# Reading Substitutions in a Minibinder for a Translation Initiation Factor

The target is a bacterial translation initiation factor.

Target sequence: MSREQSKRVYSTEQPVPRTARKENPAVPASGTPAPPERQQVTVRLERKGRGGKTVSVISGLQGAASEREALLKQLKTRLGTGGTVREDVLEIQGDHRDALCRMLQGLGYRPKRSGG

Starting binder sequence: SNEEELEAFKIRILELLIDFSDYFGDKLDKIAEESEDEEILEIIDRIYDLHDETSKEIIAYLDQ

In silico complex, binder last:
């Protein structure tokens, strides 16, 4: 294993999200979305509204709004539950974090489970 | 056939669960945002919890 130079050098002059690998929030990229495995997707649990509804929230998805709507519809159909797109996150009724992570992994994402 | 009828039944149940979650969830959300009664808010929270648990049980059964 070469020290010093060979490992660092392959990280060439492409100004890519090396700094985004730390705990920095992902910066919304304009233009072409990253491949699924490079999107910083997080699945978290929230209690929403004054009634305390439990929702699973998927954030960090890139791409057009229509692609998020299509993904949401696919997830809702397989889970048998409701959900909506809000800005650039998906909200899915209930705590489905484990199932959502498995489904997203099957689609090529690398989701991080968060908030619990 | 019997397998086709069972699969159609599973699809209808899943569609009802999705419709219920979307439709009644939105109605309950609206009631919760307008209510100043904490007992009503606790009942709504309970309804959401029961729905979530029951839906998971139904899905688990349908997948067997």
């Amino acid at each position: 294993m070469s020290r010093e130079q060979s490992k660092r050098v392959y990280s060439t002059e492409q100004p890519v999200p090396r700094t985004a690998r730390k705990e920095n929030p992902a910066v919304p990229a304009s233009g072409t979305p990253a491949p699924p495995e490079r999107q910083q997707v997080t699945v978290r649990l929230e209690r929403k509204g004054r009634g305390g509804k439990t929702v699973s929230v998927i954030s960090g998805l890139q791409g057009a709004a229509s692609e998020r709507e299509a993904l949401l519809k696919q997830l809702k159909t397989r889970l048998g539950t409701g959900g909506t797109v809000r800005e650039d996150v998906l909200e899915i009724q209930g705590d489905h974090r484990d199932a959502l992570c498995r489904m997203l992994q099957g689609l090529g994402y690398r989701p991080k489970r968060s908030g619990g | 056939s019997n397998e086709e009828e069972l699969e159609a039944f599973k699809i209808r149940i899943l569609e009802l669960l999705i419709d219920f979650s979307d439709y009644f969830g939105d109605k309950l959300d609206k009631i919760a945002e307008e209510s100043e009664d904490e007992e009503i808010l606790e009942i709504i929270d309970r309804i959401y919890d029961l729905h979530d648990e029951t839906s998971k049980e139904i899905i688990a059964y349908l997948d067997q």

Every structure and binding effect here is predicted by computation, and none is measured.

## 1. D45L

What verdict would you give the binder substitution D45L?

Prediction: Neutral; binding is about flat. In helix 2, D45 forms a salt bridge with target R47, whereas leucine only grazes R47 and the G51–K53 loop. That bridge seems dispensable. The starting design stays.

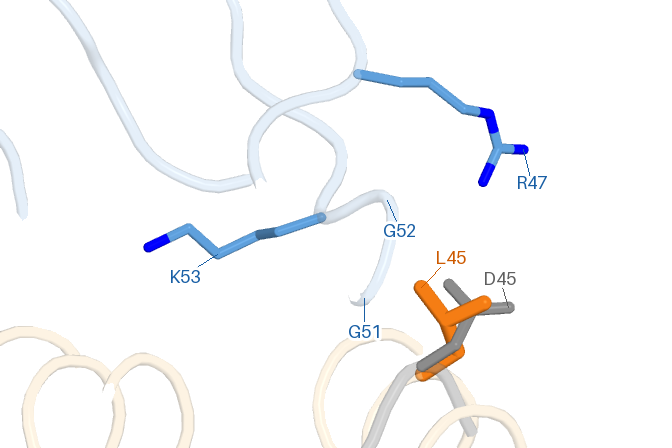
D45L beside target R47, G51, G52 and K53, with the old side chain gray, the new one orange and target residues blue. Each close-up shows one of several predicted models, with close polar atoms joined by dashes; some don't hold up in repeat predictions, and the text doesn't count them.

## 2. S21N

Can you tell me whether S21N improves affinity?

Prediction: No, affinity drops. S21, in helix 1, hydrogen-bonds to the backbone of target G82. The variant cannot be placed reliably, but asparagine may be too long to sit so near the target's main chain.

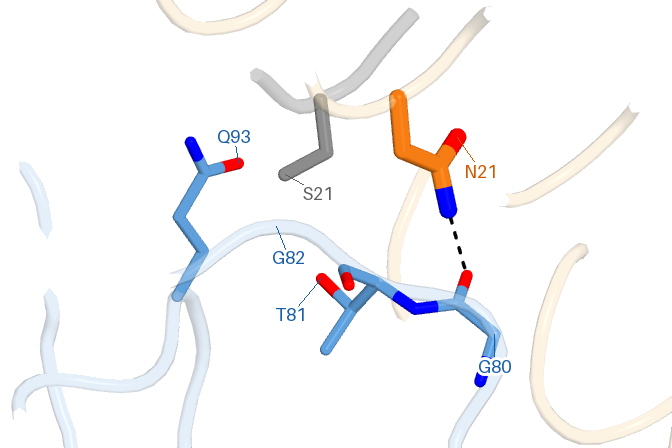
S21N near target G80, T81, G82 and Q93.

## 3. L41H and D52S

What would you expect from L41H with D52S?

Prediction: Expect weaker binding. In helix 2, L41 rests against target R50, while D52 hydrogen-bonds to target Q93 and touches G94. Histidine may pack less well, or serine fall short, but the new arrangement is uncertain and neither can be singled out.

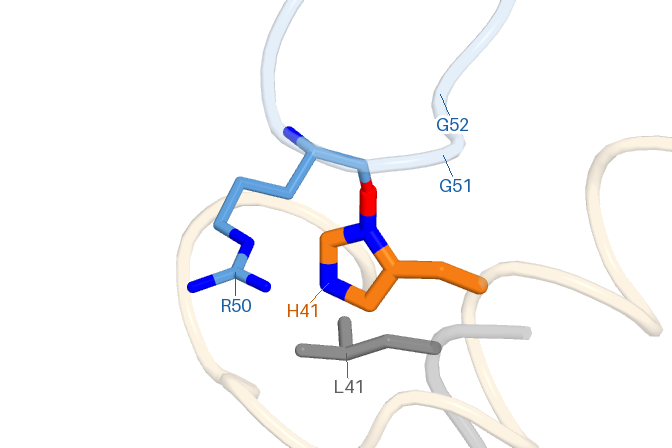
L41H near target R50, G51 and G52.

## 4. G25D and L41W

What are G25D and L41W likely to do to binding?

Prediction: Likely diminish it. G25, in helix 1, lies at the edge of target K53, so an acid looks plausible, while tryptophan could crowd the spot where L41 meets target R50. Without a dependable structure, either substitution could be responsible.

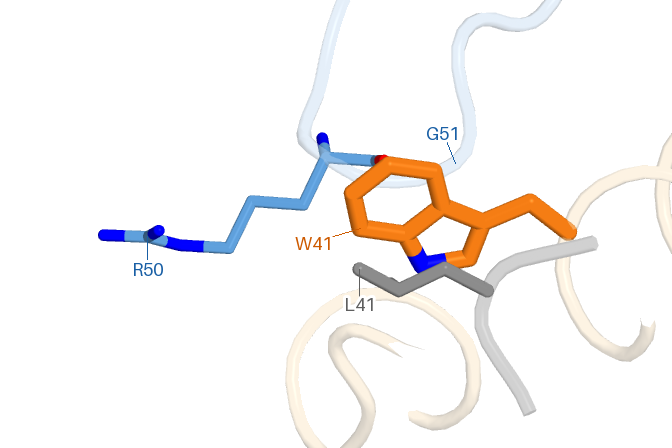
L41W beside target R50 and G51.

## 5. D22K

Should D22K go into an affinity-maturation round?

Prediction: No; it seems to undermine binding. D22, in helix 1, makes a salt bridge with target K76 and a hydrogen bond to the G83 backbone. The variant's geometry is unresolved, but lysine would presumably repel K76.

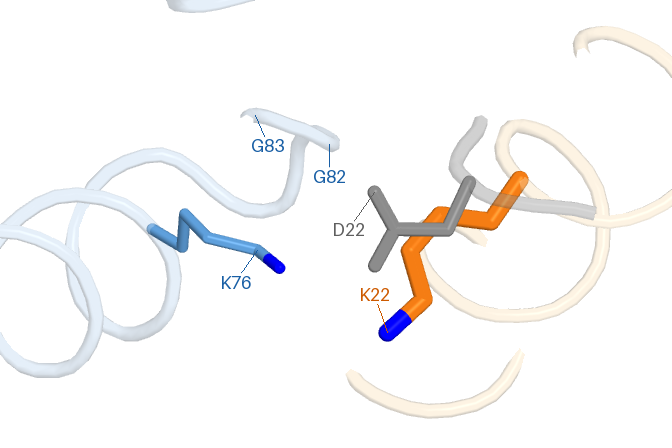
D22K laid onto the earlier design's pose, with target K76, G82 and G83.

## 6. E33W and D45H

If E33W and D45H were the only differences from the best design so far, would binding remain the same?

Prediction: Yes, about the same. Like E33 in helix 1, tryptophan lies against target R50 and hydrogen-bonds to it, now through its own backbone. H45 trades the salt bridge for hydrogen bonds to target R47 and the backbones of G51 and G52. The exchanges may balance, and neither is kept.

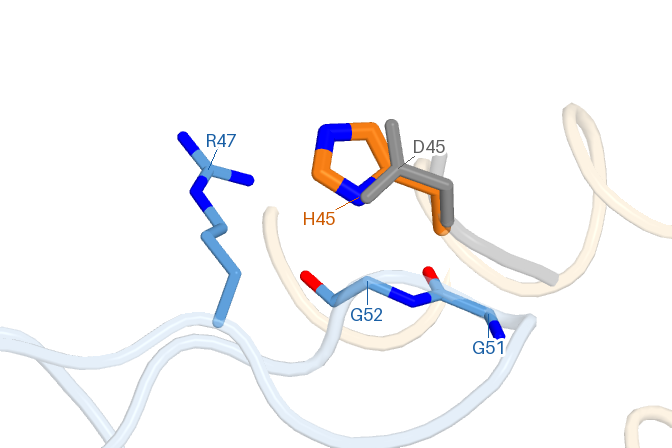
D45H beside target R47, G51 and G52.

## 7. Y48L

How would you judge Y48L?

Prediction: Unfavourable; binding goes down. Y48, in helix 2, lies across target G51 and K53. A flat ring suits the exposed backbone around a glycine, and branched leucine probably covers it poorly, though its placement is uncertain.

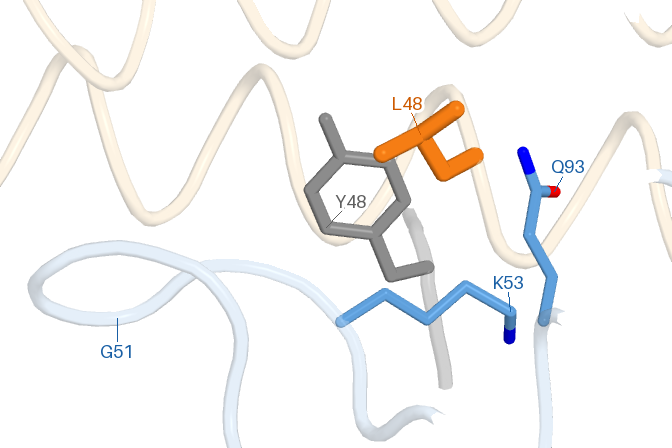
Y48L with target G51, G52, K53 and Q93.

## 8. S21H and I44N

Does affinity improve with S21H and I44N?

Prediction: No, it drops. No trustworthy structure emerges. I44, in helix 2, only brushes target G51, while S21 bonds to target G82. Another loss with a larger residue at 21 suggests limited room, but I44N may contribute.

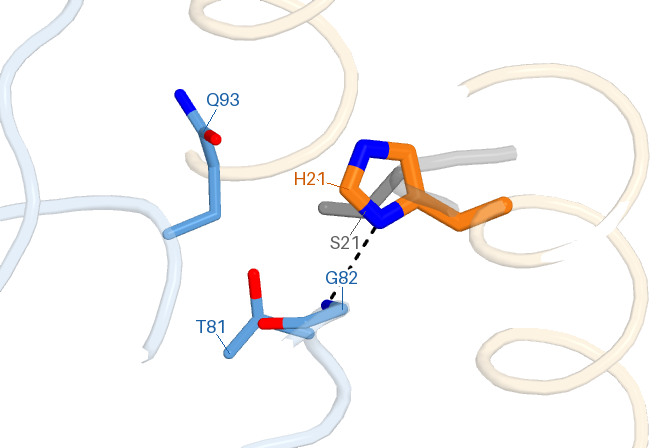
S21H near target T81, G82 and Q93.

## 9. L41F and Y48H

What would you expect if L41F and Y48H were applied?

Prediction: Weaker binding, probably. Both original residues press on the target's R50–K53 stretch. Phenylalanine is bulkier than leucine, and histidine smaller than tyrosine, so either might spoil the fit. The modelled complex is too uncertain to say which.

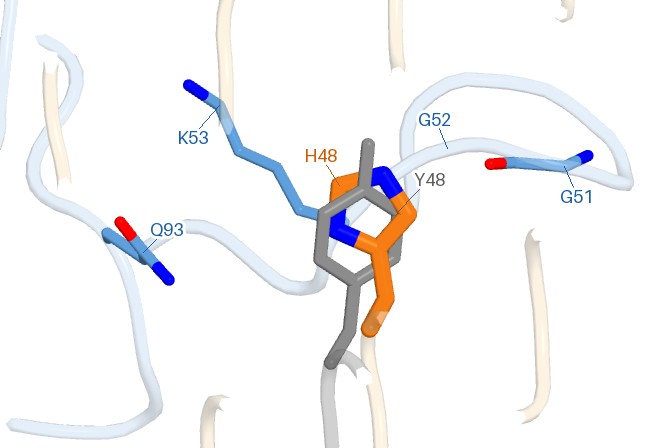
Y48H with target G51, G52, K53 and Q93.

## 10. L14K and I59V

What is L14K with I59V likely to do?

Prediction: Likely enhance binding greatly. In helix 1, L14 skims target T77 and G80, and lysine adds only a glancing contact with R78. In helix 2, valine leans on target L79 as isoleucine does. These contacts do not explain the gain, and neither substitution can take sole credit. This becomes the best design so far.

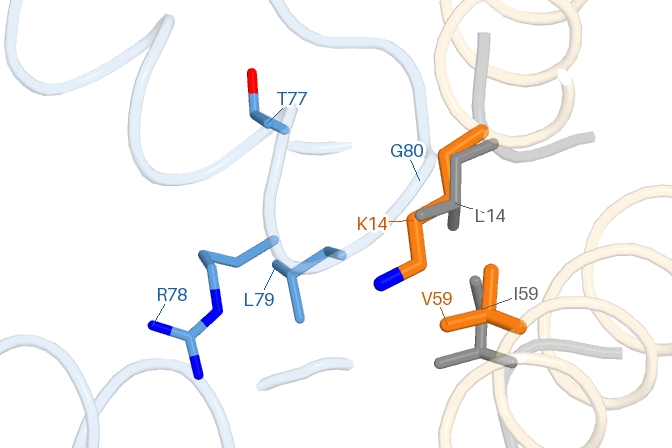
I59V and L14K with target T77, R78, L79 and G80.

## 11. D22W and D63W

Would you take D22W and D63W into affinity maturation?

Prediction: No; they seem to undermine binding severely. D63, in helix 2, hardly reaches target R78, while D22 pairs with target K76. Removing two acids near positive residues is a plausible cause, consistent with D22K, although this variant has no reliable structure.

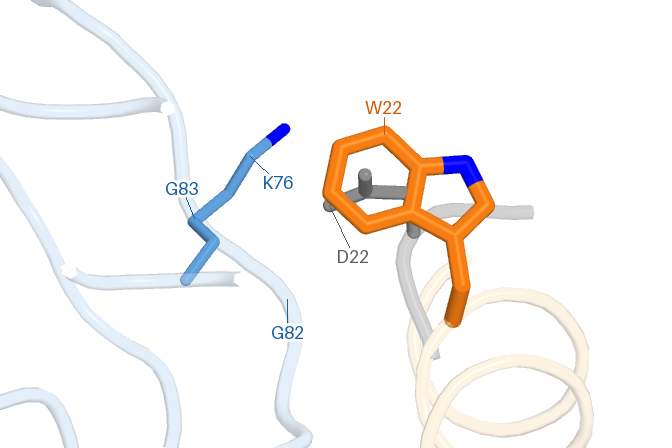
D22W near target K76, G82 and G83.

## 12. D45L

With K14 and V59 now in place, would D45L leave binding the same?

Prediction: Yes, roughly. Leucine gives up the bridge to target R47 and settles against G52. Binder S21 loses its hydrogen bond to target G82, and binder A32 its hold on target R50. The new packing may compensate, but leucine is not adopted.

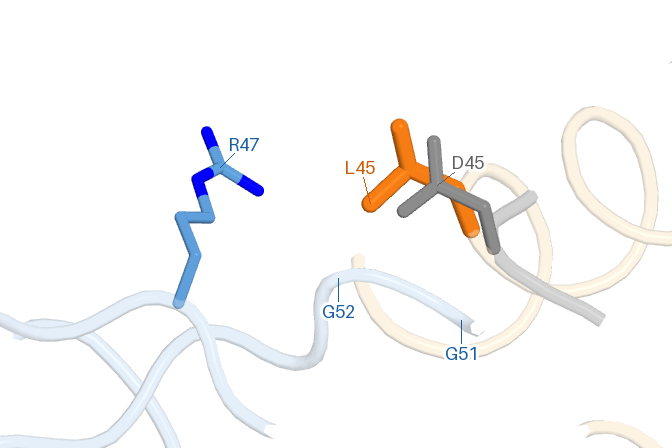
D45L beside target R47, G51 and G52.

## 13. D45S

What is your verdict on D45S?

Prediction: Favourable; binding goes up. Serine hydrogen-bonds to the backbone of target G51, and binder D49 takes over the salt bridge with target R47. A small polar residue apparently fits the loop while its neighbour supplies the charge. That seems to outweigh losing the S21 bond to target G82 and the A32 packing on target R50. S45 is carried forward.

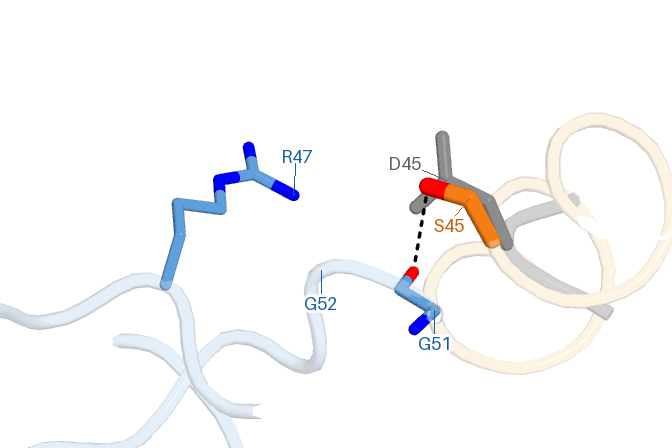
D45S beside target R47, G51 and G52.

## 14. I44R

Could you tell me whether I44R improves affinity?

Prediction: No, affinity drops sharply. Arginine turns a faint contact with target G51 into a hydrogen bond to its backbone, and binder L41 and S45 gain contacts nearby. However, D22 loses target K76 and G83, and the backbone of binder loop residue S35 loses target R50. The local gain may come at the price of shifting the binder.

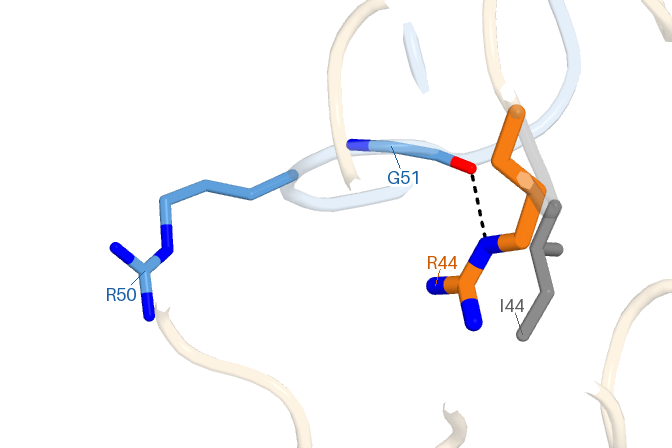
I44R near target R50 and G51.

## 15. E33V

What should we expect from E33V?

Prediction: Expect weaker binding. In the best design so far, E33 only just reaches target R50, as does valine, so the contacts leave the loss unexplained. Longer-range attraction between glutamate and arginine may matter, as may valine's poor fit to a helix.

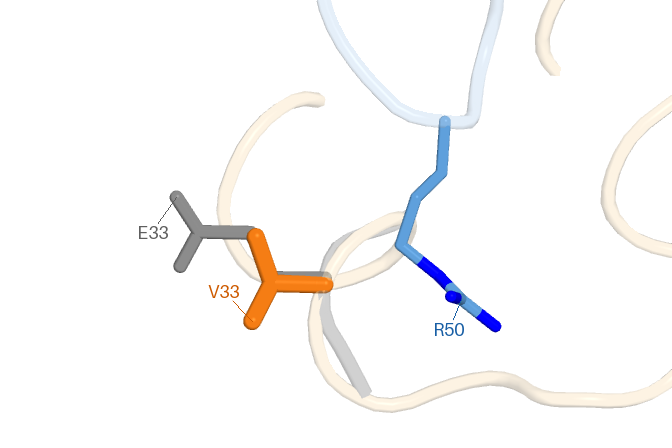
E33V beside target R50.

## 16. A32S

What's A32S likely to do to binding?

Prediction: Likely diminish it. Either residue at this helix 1 position sits at the fringe of target R50 and G51, and binder S21 even regains its bond to target G82. The contacts offer no explanation; perhaps alanine supports the helix better.

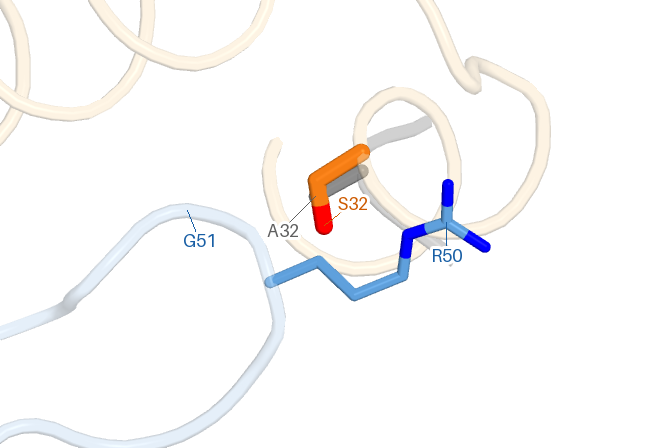
A32S near target R50 and G51.

## 17. V59K

Does V59K belong in an affinity-maturation round?

Prediction: No; it seems to weaken binding greatly. Valine touches target L79 and G80, whereas lysine keeps only L79. Binder D49 also loses target R47, and D52 its packing on target G94. A positive charge may be unwelcome on this nonpolar patch beside target R78.

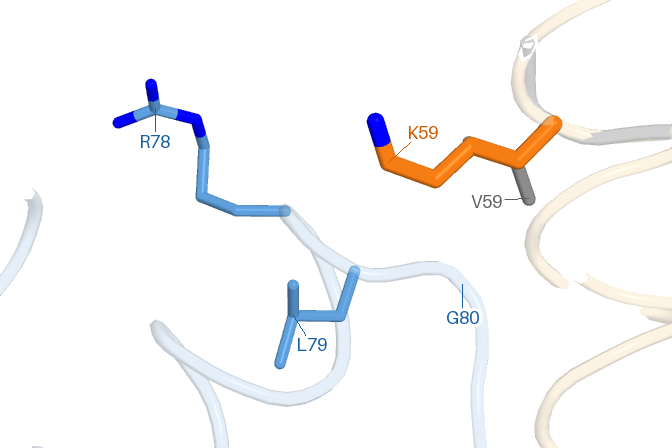
V59K with target R78, L79 and G80.

## 18. I18A

If I18A were the only change, would binding remain the same?

Prediction: No, it would increase. I18, in helix 1, contacts target K76, G80 and T81, and alanine keeps K76 and T81. Binder E15 now meets target T77 and L17 meets target G80, although V59 leaves target L79. Less bulk probably lets the helix settle closer. A18 joins the best design so far.

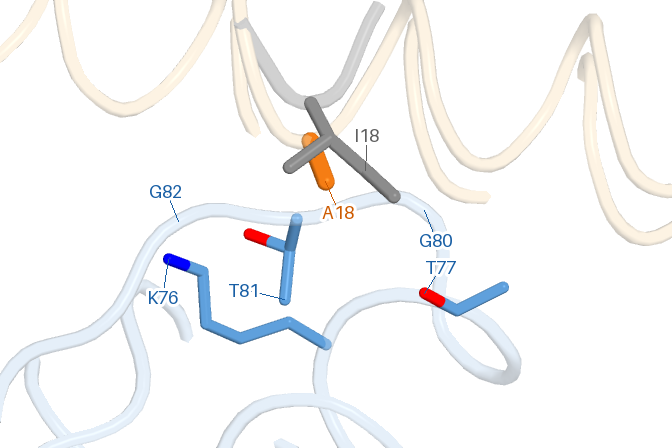
I18A with target K76, T77, G80, T81 and G82.

## 19. A18I and D52G

What verdict would you give A18I with D52G?

Prediction: Unfavourable; binding falls steeply. Isoleucine regains target G80 and V59 returns to target L79, but the new E15 and L17 contacts vanish. Glycine loses the D52 hydrogen bond to target Q93, which bonds to the binder's S21 backbone instead. Undoing I18A probably explains some of the loss; glycine may add to it by removing a contact and loosening helix 2.

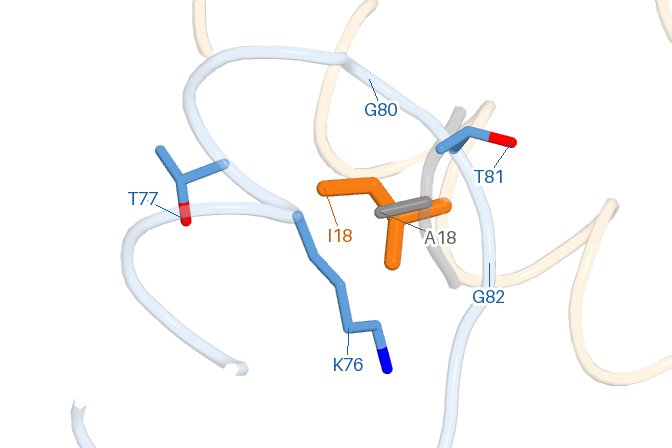
A18I with target K76, T77, G80, T81 and G82.

## What does this target want from a binder?

The best overall is design 18, which carries L14K, I18A, D45S and I59V and is predicted to bind far better than the start.

Final binder sequence: SNEEELEAFKIRIKELLADFSDYFGDKLDKIAEESEDEEILEIISRIYDLHDETSKEIVAYLDQ

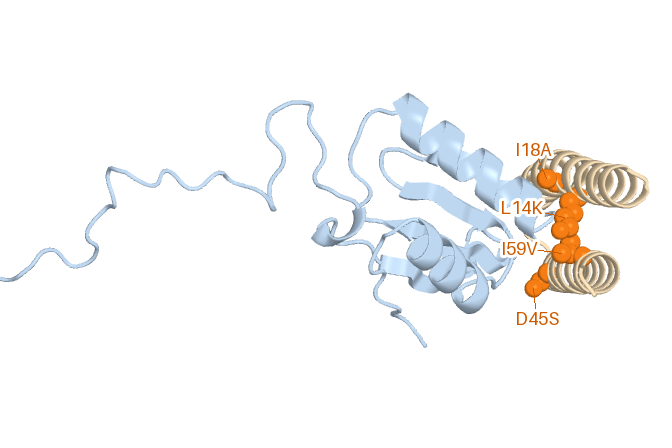
The final complex, with the target pale blue, the binder pale orange and side chains that differ from the start as orange spheres.

The predictions favour acids facing the target's positive residues: binder D22 with K76, D29 with K53, E33 with R50 and D49 with R47. Binder D52 hydrogen-bonds to target Q93, and K56 engages target D95 and H96. Positions 29, 49 and 56 are never varied, so their roles rest on structure alone.

Against the target's glycine-rich loops, the predictions favour small residues: alanine at 18 and 32, and serine at 21 and 45. Around these, they favour tyrosine at 48 over target G51 and K53 and, less certainly, leucine at 41 against target R50. K14 and V59 are supported only as a pair.

The predictions argue against positive charge at binder positions 22, 44 and 59, valine at 33, larger residues at 21 and, from paired substitutions only, removing D52. They favour weighing each new contact against what is lost across the rest of the interface.